Recognition of an archaeal ribonuclease P protein by a nanobody

A surface that mixes acidic, basic and nonpolar side chains poses an awkward chemical problem: a binder must cover the nonpolar groups without stripping water from charges it cannot pair. One such site, formed by helices, strands and a tail, lies on ribonuclease P protein component 4 from a Candidatus Woesearchaeota archaeon. Nothing here rests on binding measurements; all structures and outcomes were computed.

Target sequence: MVKKYINKLKQKKTALERIDELFKKAKESFNKEPKLSNRHAQLARRIAMKYKVKIPAEFKRRICKNCHAYLVPGRNCRVRTRKGHMVYYCLSCKGFMRVGYKAKL

Starting nanobody: QVQLVESGGGLVQAGGSLRLSCAASGSSLSILRMGWYRQAPGKQRDFLAVITLDGIINYADSVKGRFTISRDNAKNTAYLQMNSLKVEDTAVYYCAARYVSLDKRIYWGQGTQVTVSS

The two are predicted to dock like this:
């Protein structure tokens, strides 16, 4: 019972490390292989769901809520700032997503 | 673990400008939220500004329009441009960082003194 609880905590920590690594790889591969960037981001999303961990907000804003494409502002999406929120326009699926933010350390 | 070193503080006349720098070592800025705080003698450490990994910025109301936070990931350095300085801005200024993952620890620099004279 205690061993099973410790293993679950280790699985969640490993999942978060995988998610960080996958978003790093998605960023690095976008210029040469944008489809690979999508695959990395989508795998990170599946890992987060499987192990019930939260993707940090900075990475979550890089995934289109509609088509799940990896978003790169100025390339495959446009971002406009408004007071209290941002509006992301995905050029891949033509969807909008509003992201409220109150940046905090 | 990240270590932070502030520089650029000093004595400046009211109405003047200073740019503070925060050099990071031991980790890349590309995985950090960066912020600036200040503490005047006998007061609590006050939030000034934060910039997220993906460039979202928030300012305290007392410094909006006068202070600008920025980052240069290639130099592993964050900045605070301070314009239109007032005597009330006199304080020790601290750089702060936090990893974007579930690590809740805030890493602090040693601080740099800013003194605004009238």
């Amino acid at each position: 019972m205690v061993k099973k609880y410790i293993n679950k905590l280790k699985q969640k920590k490993t999942a978060l490390e995988r998610i960080d690594e996958l978003f790093k790889k998605a960023k690095e591969s976008f210029n040469k292989e944008p489809k690979l960037s999508n695959r990395h981001a989508q795998l990170a999303r599946r890992i987060a769901m499987k192990y019930k961990v939260k993707i940090p907000a900075e990475f979550k804003r890089r995934i289109c809520k509609n088509c799940h494409a990896y978003l790169v502002p100025g390339r495959n999406c446009r971002v406009r700032t408004r007071k209290g929120h941002m509006v992301y326009y995905c050029l891949s699926c033509k969807g909008f997503m509003r992201v409220g933010y109150k940046a905090k350390l | 673990q990240v270590q932070l070193v502030e520089s650029g503080g000093g004595l400046v006349q009211a109405g003047g400008s200073l740019r503070l720098s925060c050099a990071a070592s031991g980790s890349s800025l590309s995985i950090l939220r960066m912020g600036w705080y200040r503490q005047a003698p006998g007061k609590q450490r006050d939030f000034l500004a934060v910039i997220t990994l993906d460039g979202i910025i928030n300012y305290a109301d007392s410094v909006k329009g006068r202070f600008t936070i920025s980052r240069d990931n290639a130099k592993n350095t964050a900045y605070l441009q301070m314009n239109s300085l007032k005597v009330e801005d006199t304080a020790v200024y601290y750089c702060a960082a936090r990893y974007v993952s579930l690590d809740k620890r805030i890493y602090w620099g040693q601080g740099t003194q800013v003194t605004v004279s009238s």

Residues are numbered sequentially along each chain, without an antibody numbering scheme. Each variant was made from, and compared with, the best design so far, called the parent sequence.

The first variant changed binder Ser101 to Gly in CDR3, where the serine only grazed target Asp20 and Pro56. It seemed from the prediction to bind about as strongly as the parent sequence, which was retained. Glycine formed a backbone-to-backbone hydrogen bond with target Lys54, and CDR1 reached target Lys13, Leu16 and Glu17, but binder Ile56 lost contact with target Arg61, Met86 and Tyr101. Gains and losses may have cancelled.

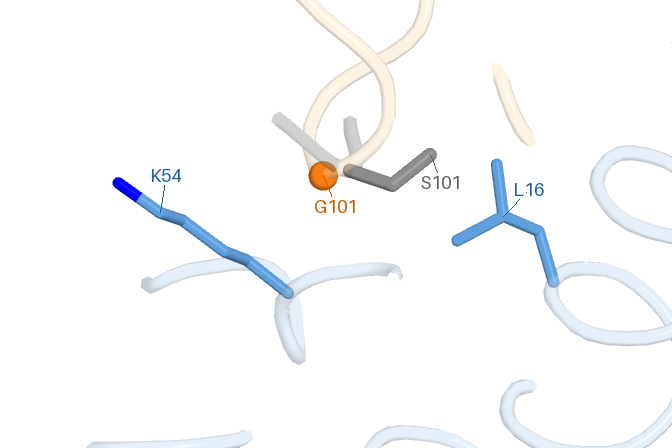
Ser101 to Gly near target Leu16 and Lys54, with the old binder laid onto the new pose and the old side chain gray, the new orange and target residues blue. The close-ups each come from a single predicted structure, whose polar contacts are dashed; some don't hold up in repeat predictions, and the text doesn't count them.

Binder Ile56, in CDR2, lay against target Arg61, Met86, Tyr101 and Ala103. When Ile56 was changed to His, predicted binding held, and the change was not kept. Histidine merely brushed Arg61 and Ala103, while binder Asn58 gained contact with target Lys102. The isoleucine's packing was apparently replaceable.

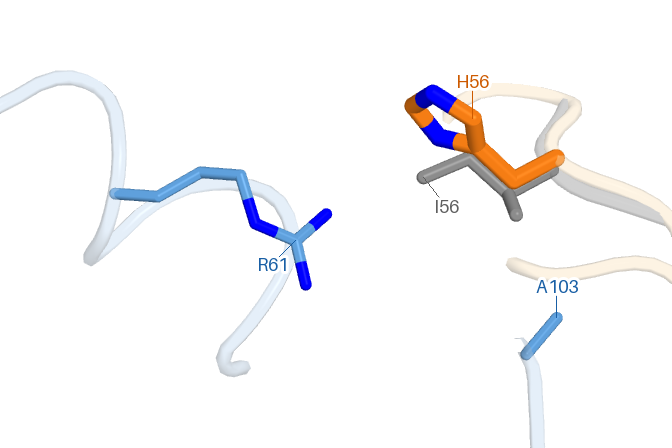
Ile56 to His, with target Arg61 and Ala103.

One variant combined Met34 to Leu in CDR1 with Asn58 to Tyr in CDR2. The methionine had scarcely reached target Leu105, whereas the asparagine lay against target Ala103 and hydrogen-bonded to its backbone. Predicted affinity fell steeply, and no reliable complex emerged. Tyrosine may have been too large to replace that short polar link, or leucine may have disturbed the nanobody's core; the two effects could not be separated.

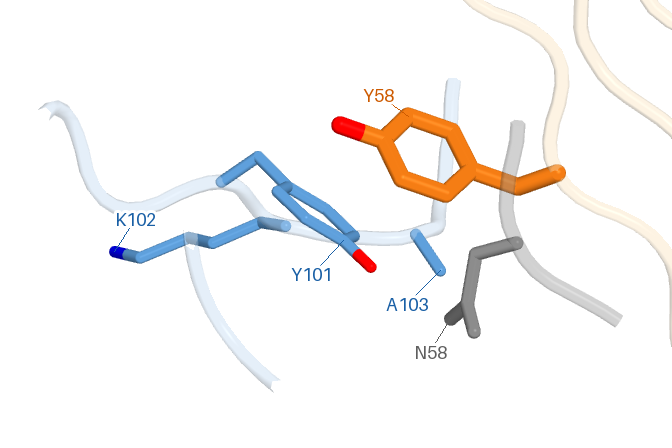
Asn58 to Tyr, with target Tyr101, Lys102 and Ala103.

Changing Thr52 to Ser removed a methyl group from a CDR2 residue touching target Glu58 and Ala103. All told, this variant was predicted to bind no differently and was set aside. Serine retained only Glu58. Binder Arg33 also lost its hydrogen bond to the backbone of target Lys104, and binder Leu102 left target Leu16, suggesting that these contacts were dispensable.

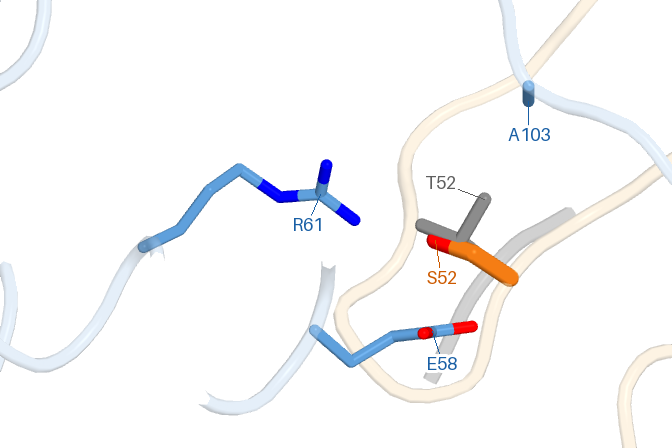
Thr52 to Ser, with target Glu58, Arg61 and Ala103.

Val50 to Glu altered a CDR2 residue resting against the target's tail at Ala103, Lys104 and Leu105. Relative to the parent sequence, computed binding deteriorated severely, leaving no dependable pose. Despite the nearby lysine, this spot probably needed nonpolar packing, since burying a carboxylate costs it the water that stabilizes its charge.

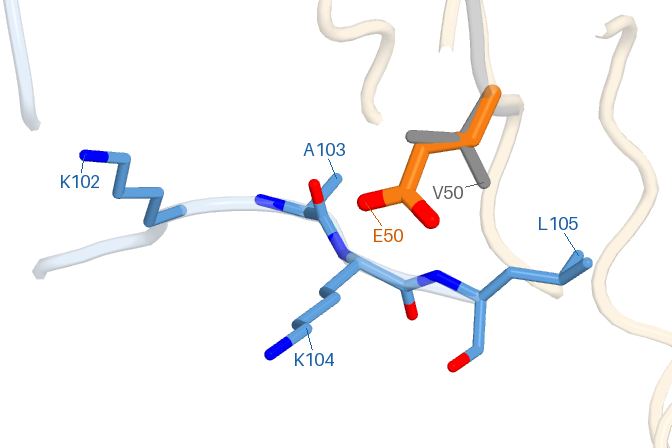
Val50 to Glu, laid onto the earlier design's pose, with target Lys102, Ala103, Lys104 and Leu105.

Binder Arg98, in CDR3, also touched target Leu105. With Arg98 changed to Met, the variant seemed in the model to bind less strongly than the parent sequence. Methionine still met Leu105, but the pose shifted. Binder Phe47 reached target Lys104, while binder Val50 and Thr52 left target Ala103 and binder Arg33 lost its hydrogen bond to the tail. Arginine's polar tip may have helped position the tail in a way that nonpolar contact alone could not.

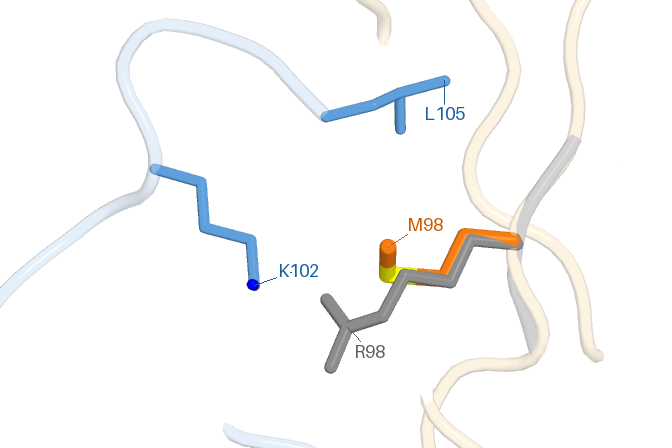
Arg98 to Met, with the old binder laid onto the new pose, near target Lys102 and Leu105.

Arg33 to Lys concerned a CDR1 residue that formed a salt bridge with target Glu58, hydrogen-bonded to the backbone of target Lys104 and lay against Leu105. Predicted binding worsened greatly, and the nanobody could not be placed with confidence. Charge alone was evidently insufficient. Arginine's broad, flat guanidinium group can probably span helix and tail as lysine's single amino group cannot.

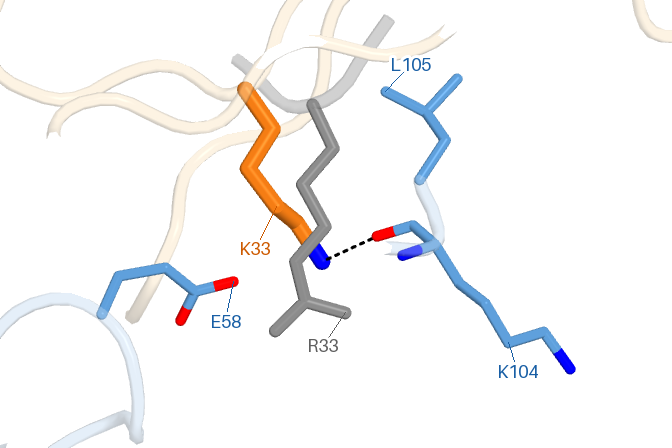
Arg33 to Lys, with target Glu58, Lys104 and Leu105.

In CDR3, binder Leu102 touched target Leu16. For the Leu102 to Ser variant, predicted affinity stayed level, and the parent sequence remained. Serine made no lasting contact, so the meeting of the two leucines had probably contributed little.

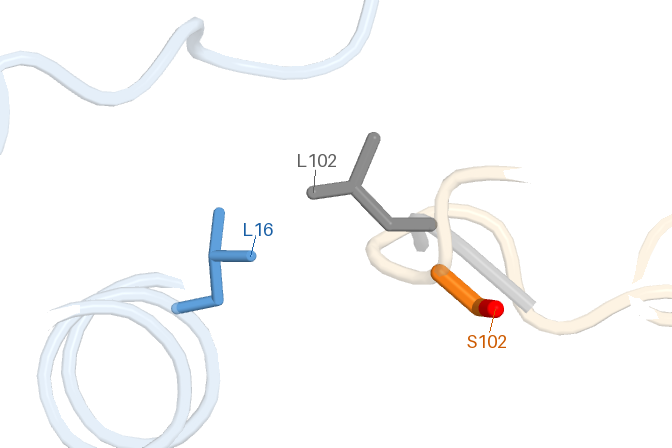
Leu102 to Ser, with target Leu16.

Gly35 to Tyr added a ring at a CDR1 position that lay just within reach of target Leu105. All told, the variant was predicted to bind far more weakly, with no credible pose. The absence of a side chain had probably left room for Leu105, and tyrosine would have filled that space.

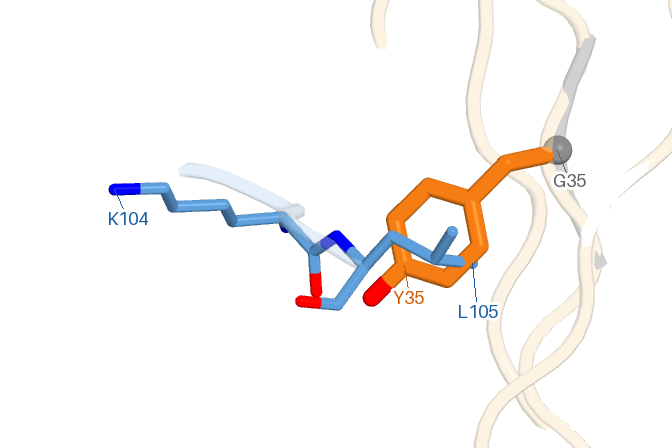
Gly35 to Tyr, laid onto the earlier design's pose, with target Lys104 and Leu105.

Asp54 to Trp replaced a CDR2 residue that formed a salt bridge with target Arg61 but also pressed against the like charge of target Glu58. Computed binding deteriorated sharply, and no trustworthy arrangement was found. Any relief from repulsion was presumably outweighed by losing the salt bridge, by the bulk of the indole, or by both.

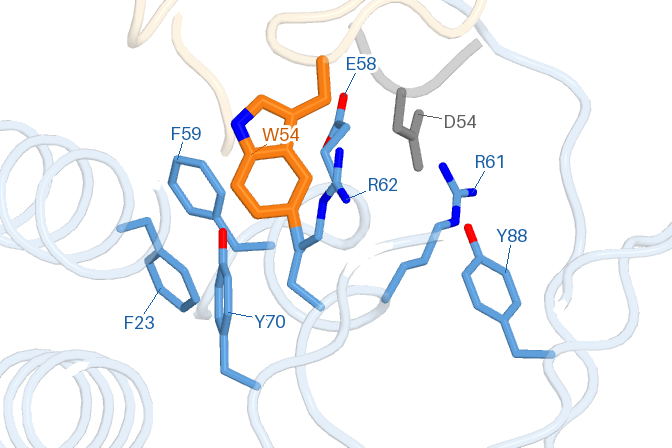
Asp54 to Trp, with nearby target residues including Glu58, Phe59, Arg61 and Arg62.

Ile56 to Phe and Leu102 to Pro were made together. The isoleucine had covered target Arg61, Met86, Tyr101 and Ala103, and the leucine had met target Leu16. This variant seemed in the prediction to bind more strongly, and it became the parent sequence. Phenylalanine lay against Arg61, Met86 and Tyr101 and reached target Val99 instead of Ala103. Proline touched target Glu17, and binder Val100 left target Glu58. The ring may have suited this largely nonpolar patch, and proline may have stiffened CDR3, but neither change was made alone.

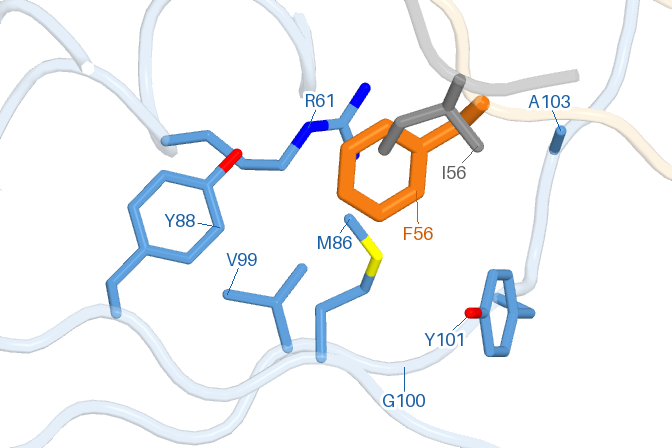
Ile56 to Phe, with nearby target residues including Arg61, Met86, Val99 and Tyr101.

The binder's own Lys104, in CDR3, had no persistent contact with the target. When Lys104 was changed to Pro, predicted binding improved, and the change was carried forward. Proline made no lasting contact either, and binder Arg33 lost its hydrogen bond to the tail, so the contacts did not explain the gain. A stiffer loop, or one less positive charge near a basic protein, might have helped.

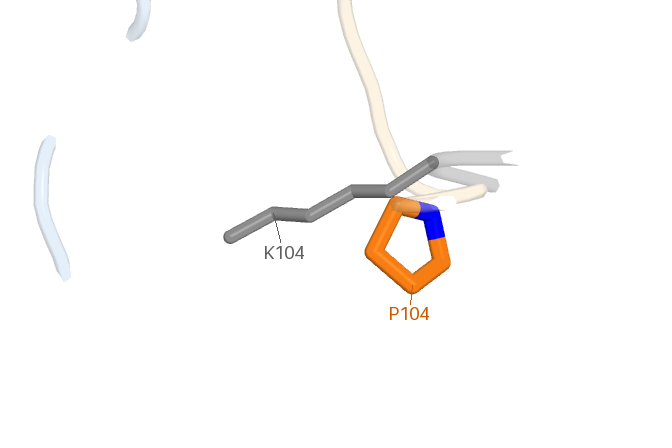
Binder Lys104 to Pro, with no target residue close enough to be drawn.

Ala97 to Pro affected the base of CDR3, where alanine lightly touched target Leu105. For this variant, predicted affinity fell drastically, without a reliable pose. Proline lacks a backbone amide hydrogen and probably disrupted the strand supporting the loop beside Leu105.

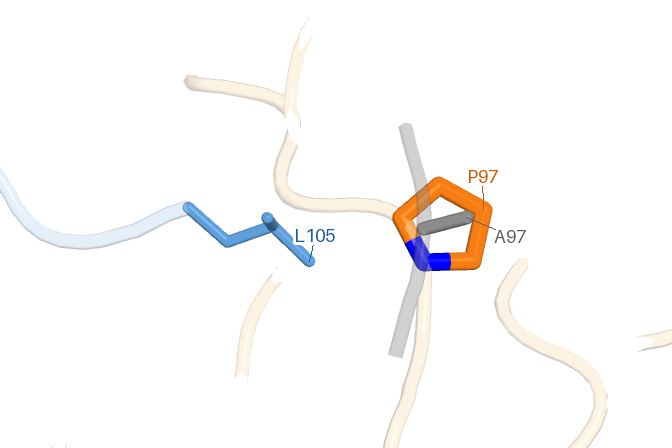
Ala97 to Pro, laid onto the earlier design's pose, with target Leu105.

Ser28 to Thr added a methyl group to a CDR1 residue with no stable target contact. All told, the variant was predicted to bind more strongly, and it became the parent sequence. The threonine's backbone hydrogen-bonded to target Lys24, binder Leu29 settled against target Glu17 and Asp20, and the backbone of binder Ser30 bonded to Asp20. In CDR3, Arg98, Val100 and Pro102 gave up packing against target Leu105, Pro56 and Glu17, respectively. The branched side chain probably acted indirectly, favoring a CDR1 shape that fitted the target helix.

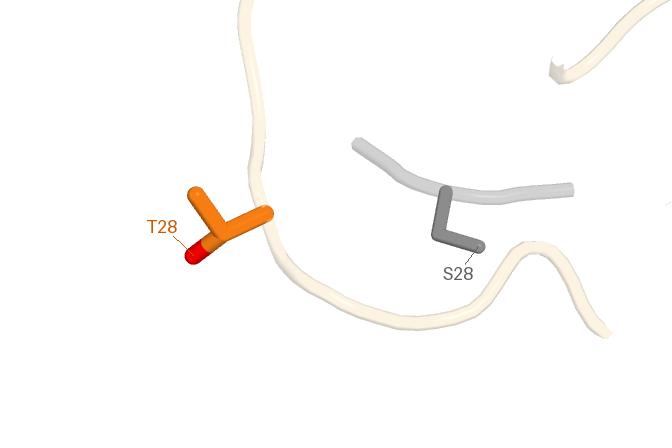
Ser28 to Thr, with the old binder laid onto the new pose and no target residue close enough to be drawn.

Phe56 to Glu replaced the binder ring lying on target Arg61, Met86, Val99 and Tyr101. Relative to the parent sequence, computed binding deteriorated. Glutamate formed a salt bridge with Arg61 and still touched Met86, but lost Val99 and Tyr101. Binder Asp54 gained a salt bridge with target Arg62 and binder Leu32 met target Phe59, while binder Thr52, Leu53 and Asp54 withdrew from target Glu58. The new ion pairs apparently did not repay the lost packing.

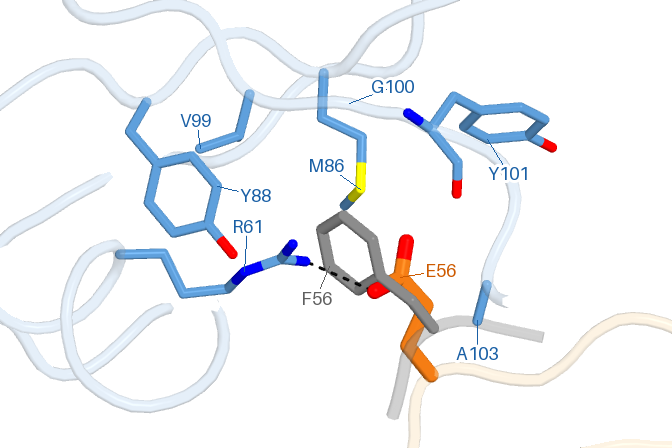
Phe56 to Glu, with nearby target residues including Arg61, Met86, Val99 and Tyr101.

Ala97 to Pro was then made in the parent sequence carrying Thr28, where alanine still grazed target Leu105. It seemed from the prediction that this variant bound far less strongly, again without a convincing pose. The repetition suggested a local backbone requirement that the new CDR1 contacts could not offset.

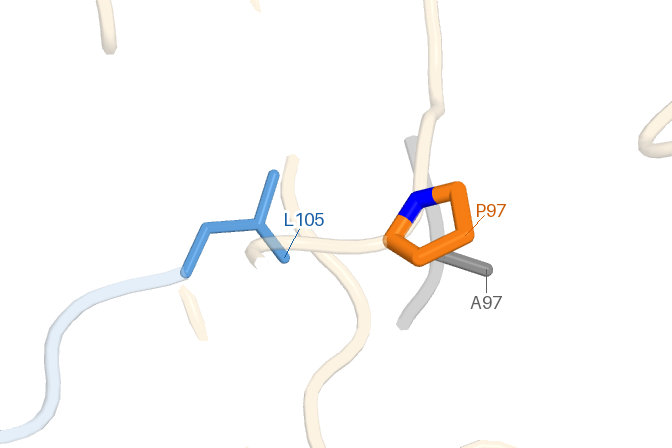
Ala97 to Pro, laid onto the earlier design's pose, beside target Leu105.

Binder Val100, in CDR3, now rested against target Leu16, Asp20 and Phe59. With Val100 changed to Ile, predicted binding held, and valine was retained. Isoleucine kept those contacts and added target Pro56, while binder Leu29 left Asp20. There was apparently room for another carbon but little reward for it.

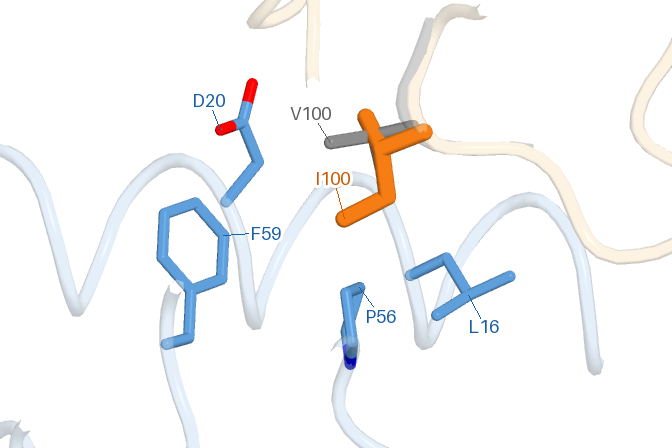
Val100 to Ile, with target Leu16, Asp20, Pro56 and Phe59.

Leu29 to Val shortened a CDR1 side chain lying across target Glu17 and Asp20. Predicted affinity stayed level, and the change was not adopted. Valine only skimmed those residues and target Lys24, while binder Arg33 gained packing against target Glu58. Leucine's contact with the two acidic residues had probably been worth little.

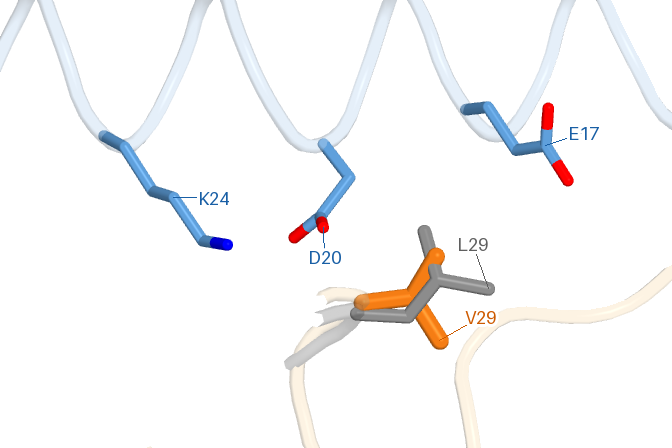
Leu29 to Val, with target Glu17, Asp20 and Lys24.

The best design overall carried Ser28 to Thr, Ile56 to Phe, Leu102 to Pro and Lys104 to Pro. It was predicted to bind far better than the starting nanobody, with a confidently modelled interface.

Final nanobody: QVQLVESGGGLVQAGGSLRLSCAASGSTLSILRMGWYRQAPGKQRDFLAVITLDGFINYADSVKGRFTISRDNAKNTAYLQMNSLKVEDTAVYYCAARYVSPDPRIYWGQGTQVTVSS

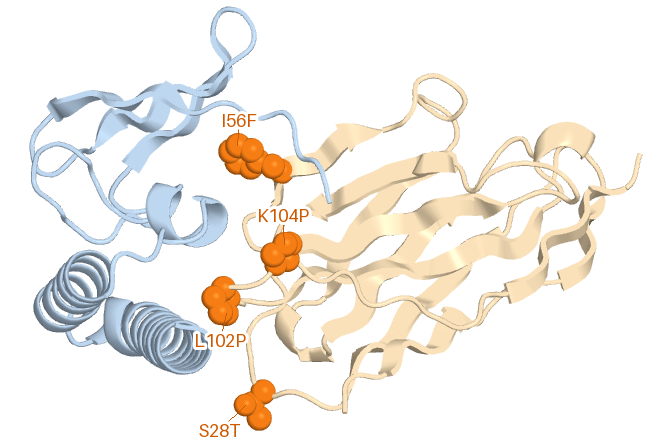
The whole final complex, with the target pale blue, the binder pale orange and side chains that differ from the start as orange spheres.

The predictions favored, above all, a close fit around the target's tail. In the final model, binder Tyr37, Val50, Ala96 and Ile106 surrounded target Leu105, while binder Asn58, Arg33 and Arg98 hydrogen-bonded to the backbones of target Ala103, Lys104 and Leu105, respectively. This region called for a nonpolar residue at binder position 50, open space at 35 and arginine at 33 and 98, with Arg33 also pairing with target Glu58. Beside it, the models favored a small acid at binder position 54 for target Arg61, and phenylalanine over glutamate at 56, against target Met86, Val99 and Tyr101.

At the edges, the predictions favored binder Thr28, with the CDR1 backbone bonding to target Asp20 and Lys24, and proline at binder position 104. Binder positions 29, 52, 100, 101 and 102 tolerated the changes tried. The models disfavored acids at binder positions 50 and 56, large rings at 35 and 54, lysine or methionine in place of the two arginines, the pairing of Leu34 with Tyr58, and proline at the base of CDR3.